A predicted interface on a bacterial phosphate-binding protein

The most distinctive feature of this site is a phenylalanine in a loop of the target, with a leucine and a serine directly after it. Helices on either side supply greasy residues, several positive charges and one acid. The target is a phosphate ABC transporter substrate-binding protein from Lysobacter, part of a family that captures phosphate for import into the cell. The binder is a 63-residue helical miniprotein. Structures and changes in binding alike were computed, not measured, so whether any of these designs truly binds is unknown.

Target sequence: MKRAVTLLVWALTVASPAASAADDVQTLVAVASDRSPLAGLKPADLRLAFLALPVGEGGARPRPVINQSNPLLYEVFLQKVVFLSSQHYQRQMVSHVFQRGGTRPAVVDDERRVVELLREDPQRISFMWAKDAQRYEGLKVVRVLWQGPVR
Starting binder sequence: SDPSLEDILSSALYAQPGIPPETLEEAAKNNPEAQALLEAYQSGDDEEFYKALRKLFEKADNQ

This is the structural model for those sequences.
């Protein structure tokens, strides 16, 4: 009797406070120009692209734009897309070990600048919350990268 | 317990010349995708390295 009551109270407590903190399910998407040829890229190809590594198949030449305009968005990108700590990811972004003559990815801290860059080059690809991507014309969702509650 | 995906990636991407990538070597003992990545790393074949890395991600995506 006491164990059943305790388990019920713990379950309710754990679920209740976290769920009330204006938590919405967010959808993290890879976004590009609506003229983009990148729609065929699979999640693994996108992970390589965001690591600034060659995507070697299908003639696609994705040019990543690293969206640092929103700290929570960037943290989810690190955790769910590239699977690296910020320190390791920053090291990858300055590393030339696997880039021969390539251009370093643009790192941008302004969402409108991200969108401008995507519109300029159909090979550019970035990430955004799906709800934010919908606010801009001339973009398309290439792929859903992750969906879940954010906190 | 077993090396995480982050540990495997960091070991493979940032291995120093002349220093064995110990975490990748440990992961390779029971992870065929990590084994392929280690073999490509040791051979210096960039094309095989990117292919192995893609397969590691494909496995993670299917989990």
């Amino acid at each position: 009797m006491k164990r059943a009551v305790t388990l019920l109270v713990w379950a309710l407590t754990v679920a209740s406070p976290a769920a009330s903190a204006a938590d919405d399910v967010q959808t993290l998407v890879a976004v590009a120009s609506d003229r983009s040829p990148l729609a065929g890229l699979k999640p693994a190809d996108l992970r390589l692209a965001f690591l600034a590594l060659p995507v070697g198949e299908g003639g696609a030449r994705p040019r990543p734009v690293i969206n640092q305009s929103n700290p929570l968005l960037y943290e989810v990108f690190l955790q769910k897309v590239v699977f690296l700590s910020s320190q390791h990811y920053q090291r990858q972004m300055v590393s030339h070990v696997f880039q021969r003559g390539g251009t370093r990815p643009a790192v941008v801290d302004d969402e409108r600048r991200v969108v401008e860059l995507l519109r300029e080059d159909p090979q550019r690809i970035s990430f955004m919350w799906a709800k934010d991507a919908q606010r801009y014309e001339g973009l398309k969702v290439v792929r859903v990268l992750w969906q879940g509650p954010v906190r | 317990s077993d090396p995480s995906l982050e540990d495997i990636l960091s070991s493979a991407l940032y291995a120093q010349p002349g220093i064995p990538p110990e975490t990748l070597e440990e992961a390779a003992k029971n992870n065929p995708e990590a084994q392929a990545l280690l073999e490509a790393y040791q051979s210096g074949d960039d094309e095989e390295f990117y292919k192995a890395l893609r397969k590691l991600f494909e496995k993670a995506d299917n989990q």

The phenylalanine is the target's F83, followed by L84 and S85. In the starting model, two binder helices met the target. On helix 1, L5 and E6 lay against F83, L9 covered L84, and S10, L13 and Y14 reached toward H88, R91 and Q92. On helix 4, F57 sat among the target's A44, R47, L48, L51 and F83, while R54 paired with D45 and D61 with R47. Each mutant below was compared with the best design so far, called the parent.

The first mutant combined E to R at position 6 with Y to W at position 14, both on helix 1. E6 touched the target's F83 and L84 and hydrogen-bonded to H88 and the backbone of S85. Y14 lay on R91 and Q92 and hydrogen-bonded to the backbone of H88 and Q92. Predicted affinity after the two replacements stood below that of the parent, which was kept. R6 held F83 and a hydrogen bond to the backbone of L84, while W14 rested on H88 and R91 without hydrogen bonds. Lost polar contacts probably contributed, though the two changes cannot be separated.

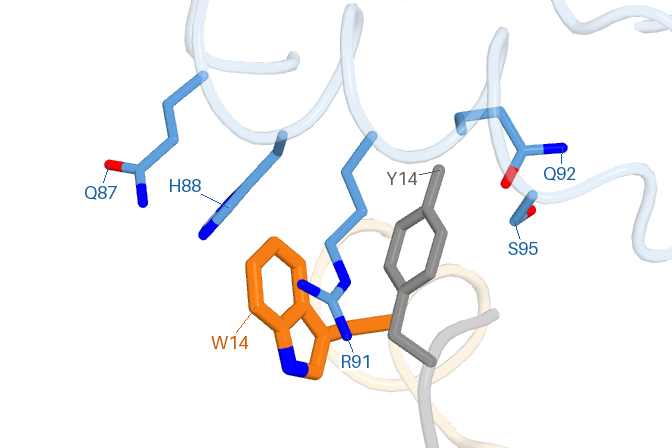
Close-up of Y to W at position 14, with the old side chain gray, the new one orange and the target's residues, including H88, R91 and Q92, blue. Each close-up shows one of several predicted models, with close polar atoms joined by dashes; only those that persist from model to model count as bonds in the text.

The next mutant carried I to E at position 19, in the loop after helix 1, where the isoleucine had no steady contact with the target. Adding this replacement should make binding weaker, according to the prediction, and the parent stayed. E19 made no steady contact either, but the binder settled in a different pose. The local contacts do not explain the result.

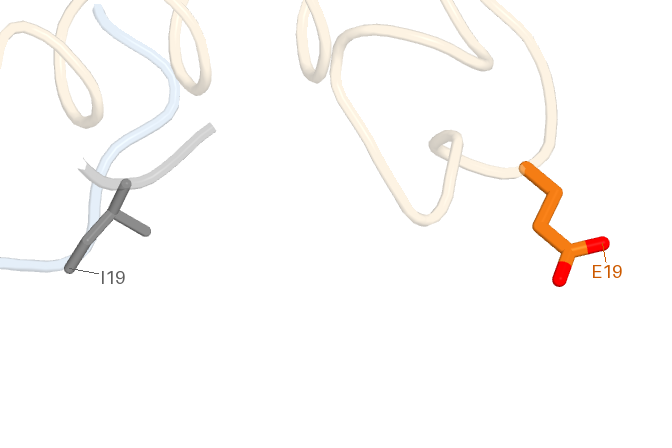
Close-up of I to E at position 19, the old binder laid onto the new pose, with no target residue near enough to draw.

P to Q at position 17 came next, near the end of helix 1. The proline had no steady contact with the target. The mutant's affinity was estimated to be higher than the parent's, so Q17 was carried forward in the new parent. The glutamine hydrogen-bonded to the target's R91 and S95 and lay against S95. In exchange, S10 and Y14 lost hydrogen bonds to H88, and Y14 moved off Q92. A polar side chain probably suits this polar patch better than proline does.

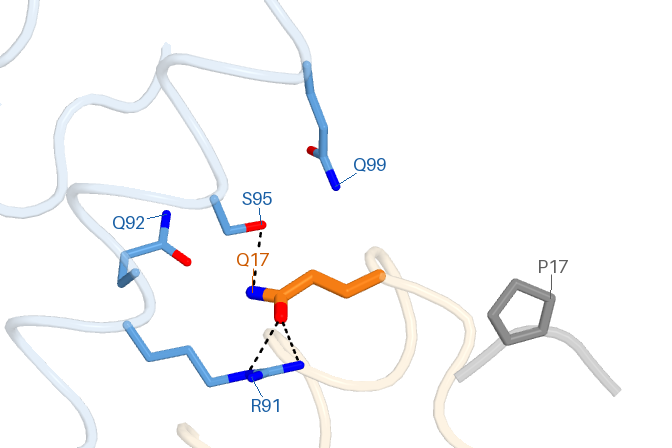
Close-up of P to Q at position 17, the old binder laid onto the new pose, with the target's R91, Q92, S95 and Q99.

A double mutant followed: I to H at position 19 and F to Y at position 57. I19 now grazed the target's R91, and F57 filled the helix 4 contact with A44, R47, L48, L51 and F83. With both replacements, the interface was predicted to become far weaker, and the parent was retained. Y57 kept every one of those neighbors, but H19 touched nothing steadily. The pose shifted: D2 and S4 gained polar contacts with R100 and Q92, while L5 and E6 came away from F83. The added hydroxyl may sit poorly among greasy neighbors, but H19 could equally be responsible.

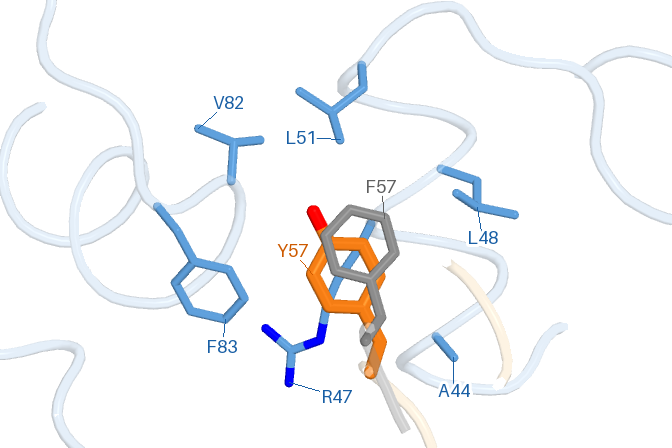
Close-up of F to Y at position 57, with the target's A44, R47, L48, L51, V82 and F83.

Another pair put L to M at position 5 and F to I at position 57. L5 lay against the target's F83, and F57 had the same five neighbors as before. From what the model says, the pair likely diminishes binding by a wide margin, and neither change was kept. I57 reached only A44 and R47, and M5 made no steady contact. Helix 1 slid, so that L9 met F83, S10 hydrogen-bonded to its backbone and L13 touched L51, but E6 lost L84 and S85. Isoleucine is smaller than phenylalanine and not aromatic, which probably left the helix 4 contact underfilled.

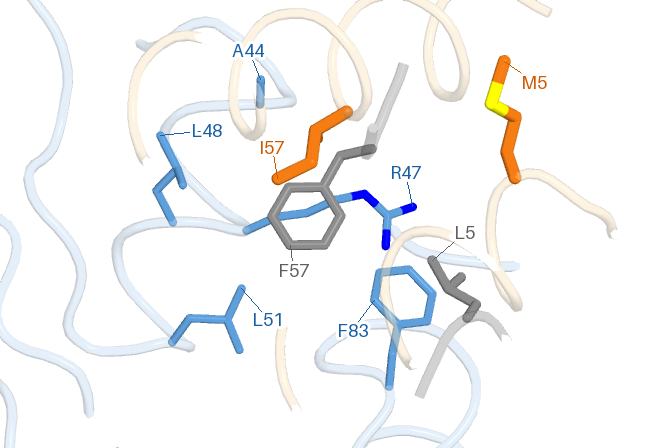
Close-up of L to M at position 5 and F to I at position 57, with the target's A44, R47, L48, L51 and F83.

I to M at position 19 was then tried alone, replacing an isoleucine that only skimmed the target's R91. Predicted affinity stood far below that of the parent, which did not change. M19 had no steady contact. S4 gained hydrogen bonds to Q92 and S95, while L5 and E6 left F83 and E6 also left L84. Both side chains are hydrophobic, so polarity cannot be the reason; the shift away from F83 may be.

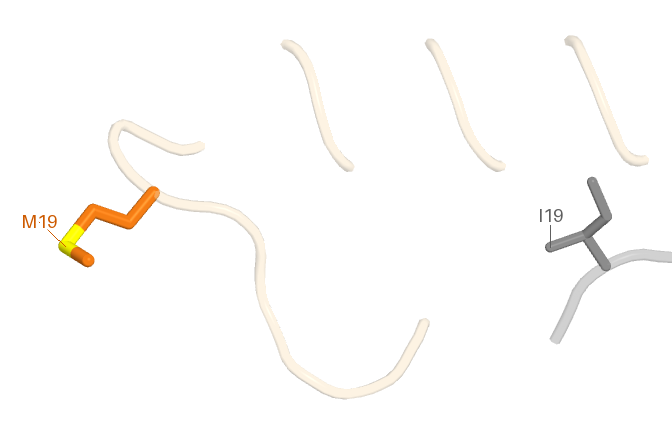
Close-up of I to M at position 19, the old binder laid onto the new pose, with no target residue near enough to draw.

I to E at position 19 was tested again, now in the parent carrying Q17, with I19 still at the fringe of R91. Adding it should make binding much weaker, by the model's estimate, and it was not adopted. E19 touched nothing steadily. D7 formed a salt bridge with R91, and S11 reached L84 and the backbone of V82, but L5 and E6 again gave up F83. The new polar contacts apparently did not compensate.

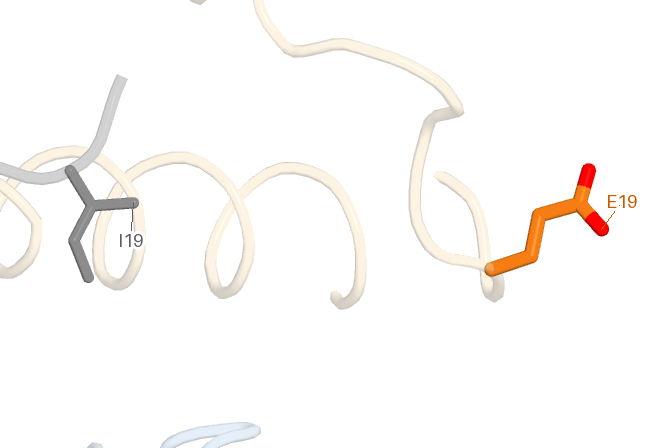
Close-up of I to E at position 19 in the Q17 parent, the old binder laid onto the new pose, with no target residue near enough to draw.

The next mutant paired S to Y at position 10 with Q to N at position 16, both on helix 1. S10 rested on the target's H88, and Q16 made only marginal contact with Q99. The double mutant's affinity was estimated to be far lower than the parent's, and the parent stood. Y10 still met H88 and N16 still grazed Q99, so the listed contacts do not explain the drop. Tyrosine's much greater bulk is one possible cause.

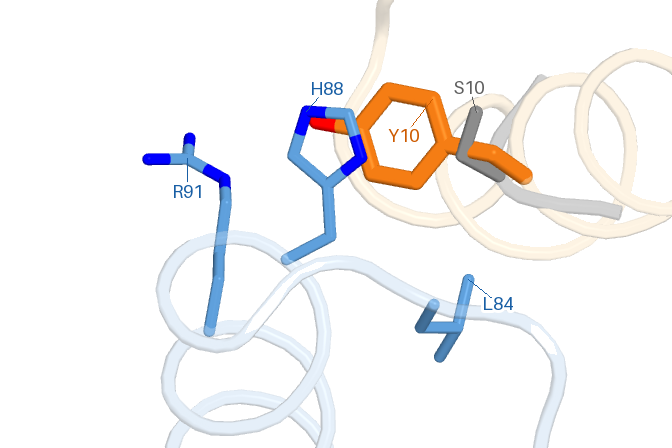
Close-up of S to Y at position 10, with the target's L84, H88 and R91.

Two replacements came together next: D to P at position 2, in the loop before helix 1, and Y to N at position 50, on helix 4. D2 had no steady contact, while Y50 lay against the target's P54. With both in place, the interface was predicted to become stronger, and P2 and N50 joined Q17 in the new parent. P2 touched nothing, and N50 only brushed L53 and P54. Helix 1 shifted: L9 packed against F83, S10 hydrogen-bonded to the backbone of F83 and L13 met L51, while L5 left F83 and E6 lost L84 and S85. Greasier burial around L51 and F83 may account for the gain, though neither replacement can be credited alone.

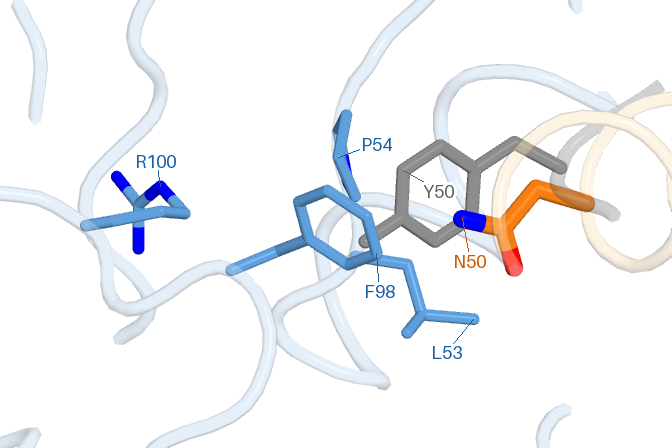
Close-up of Y to N at position 50, with the target's L53, P54, F98 and R100.

Q to R at position 35 and L to I at position 37 were both on helix 3, where neither original residue contacted the target. From what the model says, the pair likely diminishes binding, and the parent was left as it was. The new residues made no contact either. Helix 1, however, reverted to its earlier arrangement, with L5 back on F83 and E6 back on L84 and S85, at the cost of the L9, S10 and L13 contacts just described. Why changes so far from the target should do this is not clear from the contacts.

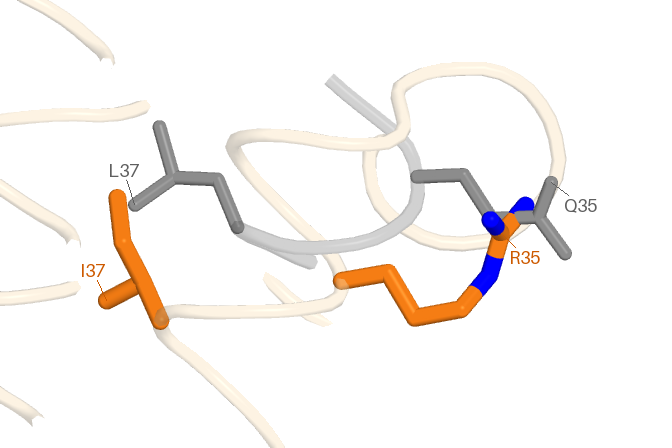
Close-up of Q to R at position 35 and L to I at position 37, with no target residue near enough to draw.

E to K at position 47 reversed a charge on helix 4 at a residue with no steady target contact. Predicted affinity stood level with that of the parent, which was not replaced. K47 also stayed clear of the target, which fits the absence of any effect.

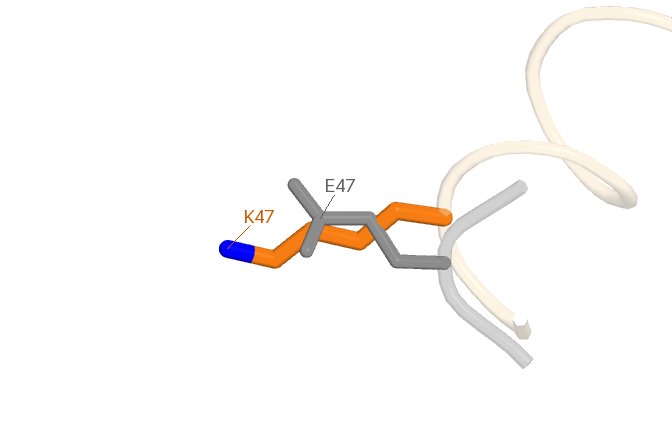
Close-up of E to K at position 47, with no target residue near enough to draw.

I to E at position 19 was examined once more in the current parent, where I19 lightly touched the target's H88. Adding it should make binding much weaker, the model suggests, and the isoleucine stayed. No reliable binding arrangement emerged, so there are no new contacts to interpret. Placing a charge where a hydrophobic residue had been may be part of the reason.

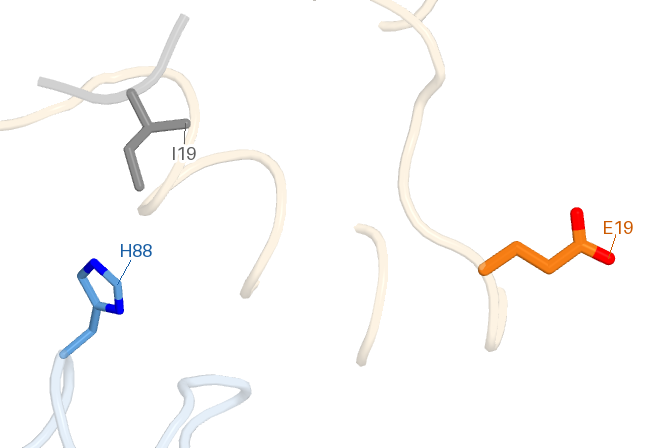
Close-up of I to E at position 19 in the current parent, the mutant laid onto the earlier design's pose, with the target's H88.

E to K at position 48 was another charge reversal on helix 4, again at a residue without steady target contact. The mutant's affinity was estimated to be close to the parent's, and the parent was kept. K48 made no contact either, consistent with a position outside the interface.

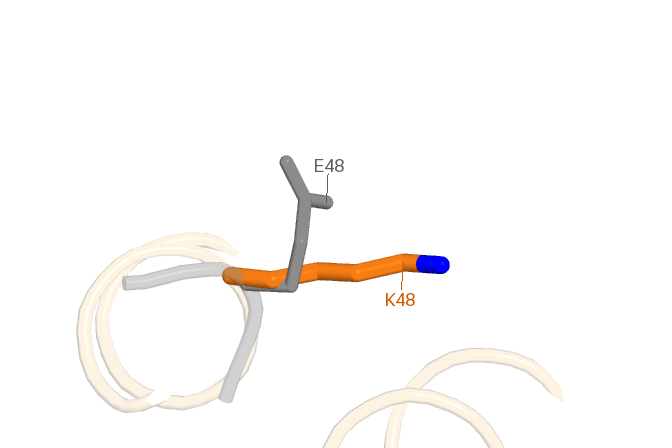
Close-up of E to K at position 48, with no target residue near enough to draw.

The next pair changed the core of helix 4: R to Q at position 54 and F to N at position 57. R54 lay on the target's A44 and L48 and formed a salt bridge with D45; F57 kept its five neighbors. Together, the replacements were predicted to make the interface far weaker, and both were dropped. Q54 kept L48 and hydrogen-bonded to the backbone of the target's P54, but the salt bridge was gone. N57 hydrogen-bonded to R47 and the backbone of A44 but lost L48, L51 and F83. Small polar asparagine is probably a poor substitute for an aromatic ring here.

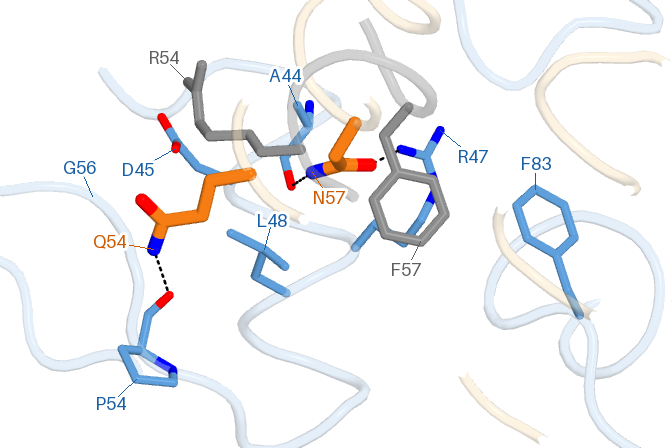
Close-up of R to Q at position 54 and F to N at position 57, with the target's A44, D45, R47, L48, P54, G56 and F83.

Q to E at position 17 was then combined with R to E at position 54. Q17 lay on the target's H88 and hydrogen-bonded to its backbone, and R54 had its salt bridge with D45. From what the model says, this pair likely diminishes binding strongly, and the parent was unchanged. E17 found a salt bridge with R91 and a hydrogen bond to S95, but E54 sat near D45 with the same negative charge. Helix 1 also lost the contacts of S10 with F83 and L13 with L51. Repulsion at D45 is a plausible contributor.

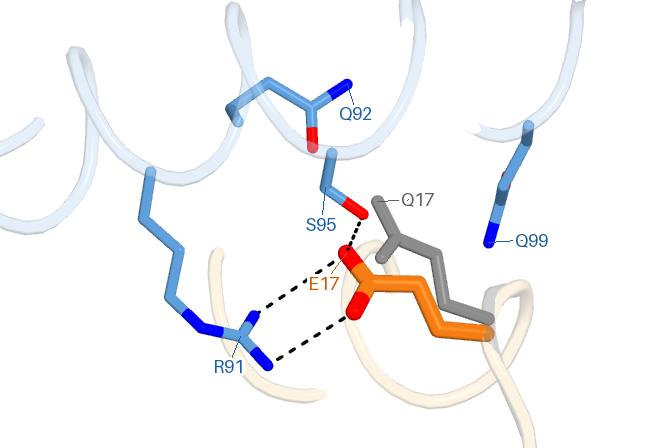
Close-up of Q to E at position 17, the old binder laid onto the new pose, with the target's R91, Q92, S95 and Q99.

S to A at position 43 removed a hydroxyl from helix 3, at a residue with no steady target contact. Predicted affinity stood level with the parent's, and the serine remained. A43 touched nothing on the target, so little effect would be expected.

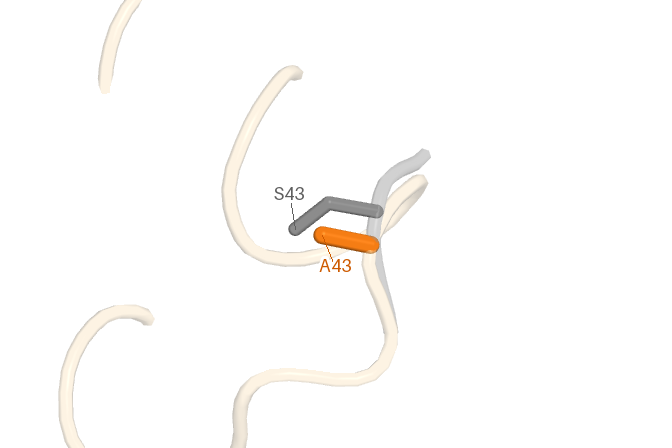
Close-up of S to A at position 43, with no target residue near enough to draw.

A further double mutant had E to R at position 6 and L to E at position 13. E6 lay against the target's F83, and L13 against L51 and L84. Adding both should make binding much weaker, by the model's reckoning, and neither was adopted. R6 and E13 made no steady contact, and the binder took a different pose. A charge in place of L13 would be unwelcome beside two leucines, but this pair does not show which change mattered.

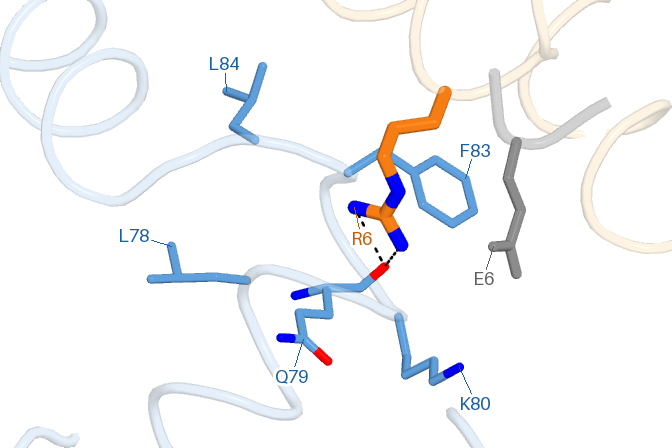
Close-up of E to R at position 6, with the target's L78, Q79, K80, F83 and L84.

L to E at position 13 was also made by itself, with the same leucine contacts at stake. The mutant's affinity was estimated to be far lower than the parent's, and L13 was kept. The model found no dependable pose. This replacement alone was therefore enough for a large predicted loss, probably because it exchanged a hydrophobic side chain for a charged one.

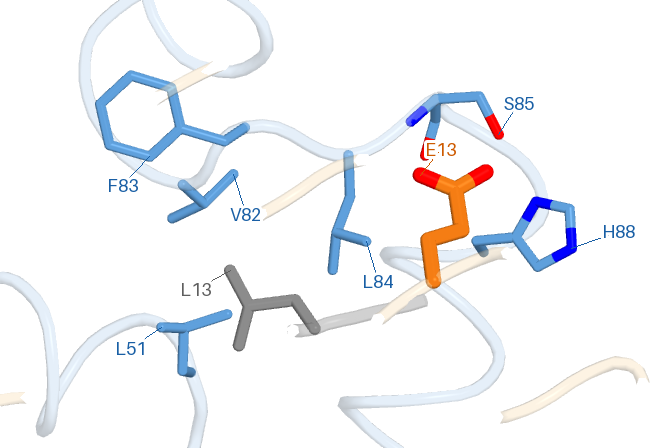
Close-up of L to E at position 13, the mutant laid onto the earlier design's pose, with the target's L51, V82, F83, L84, S85 and H88.

F to G at position 57 was paired with D to E at position 61, both on helix 4. F57 touched its usual five residues, while D61 lay on the target's P43, hydrogen-bonded to the backbone of A44 and formed a salt bridge with R47. With both replacements, the interface was predicted to become far weaker, and the parent survived. No trustworthy pose was obtained. Glycine has no side chain to fill the space of the ring, a likely cause, although the change at 61 was not tested separately.

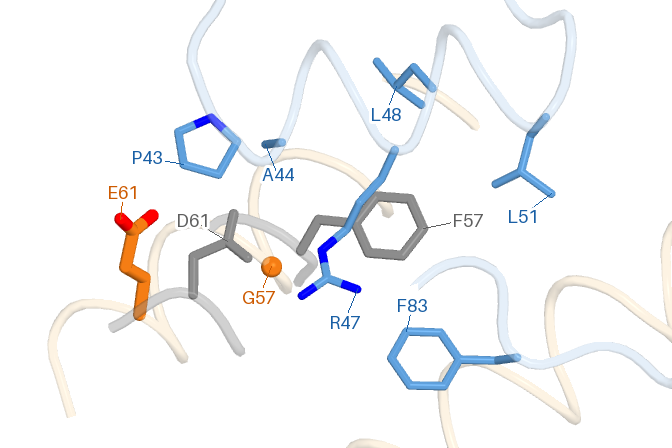
Close-up of F to G at position 57 and D to E at position 61, the mutant laid onto the earlier design's pose, with the target's P43, A44, R47, L48, L51 and F83.

The best design overall was therefore the parent carrying P2, Q17 and N50, predicted to bind far better than the starting binder.

Best binder sequence: SPPSLEDILSSALYAQQGIPPETLEEAAKNNPEAQALLEAYQSGDDEEFNKALRKLFEKADNQ

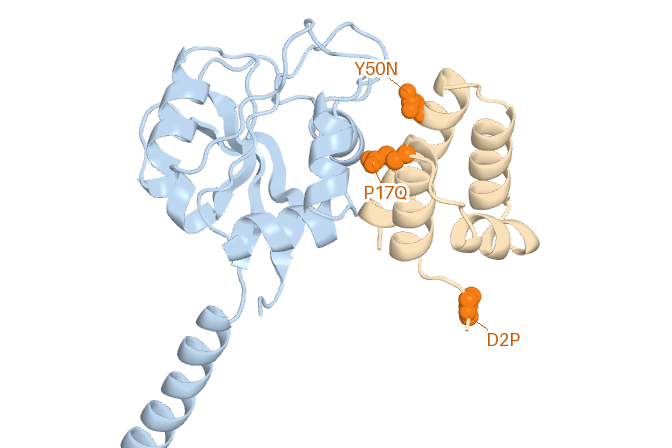
The whole final complex, with the target pale blue, the binder pale orange and the side chains that differ from the start shown as orange spheres.

What this target wants, the predictions suggest, is a greasy contact around F83 framed by well-matched polar ones. Position 57 favors phenylalanine: tyrosine, isoleucine, asparagine and glycine all came with large predicted losses, though each had a partner change. Position 13 favors leucine against L51 and L84, and the glutamate tested alone there argues against a charge. Position 54 appears to want a positive side chain facing D45, and position 61 an acid facing R47, but both were tested only in pairs. Position 17 favors glutamine over proline near H88; glutamate there was tried only alongside a change at 54.

Position 19 is best left as isoleucine, since glutamate and methionine each did worse alone, even though it scarcely meets the target. Arginine at 6, tyrosine at 10 and tryptophan at 14 look unpromising, with the caution that each came with another change. Asparagine at 50 is acceptable alongside proline at 2. Positions 43, 47 and 48 tolerated the single changes tried, but the paired changes at 35 and 37 show that lying away from the target does not guarantee a neutral result. The predictions favor keeping the greasy center intact, matching charges at its edge, and avoiding acids beside D45 or the leucines.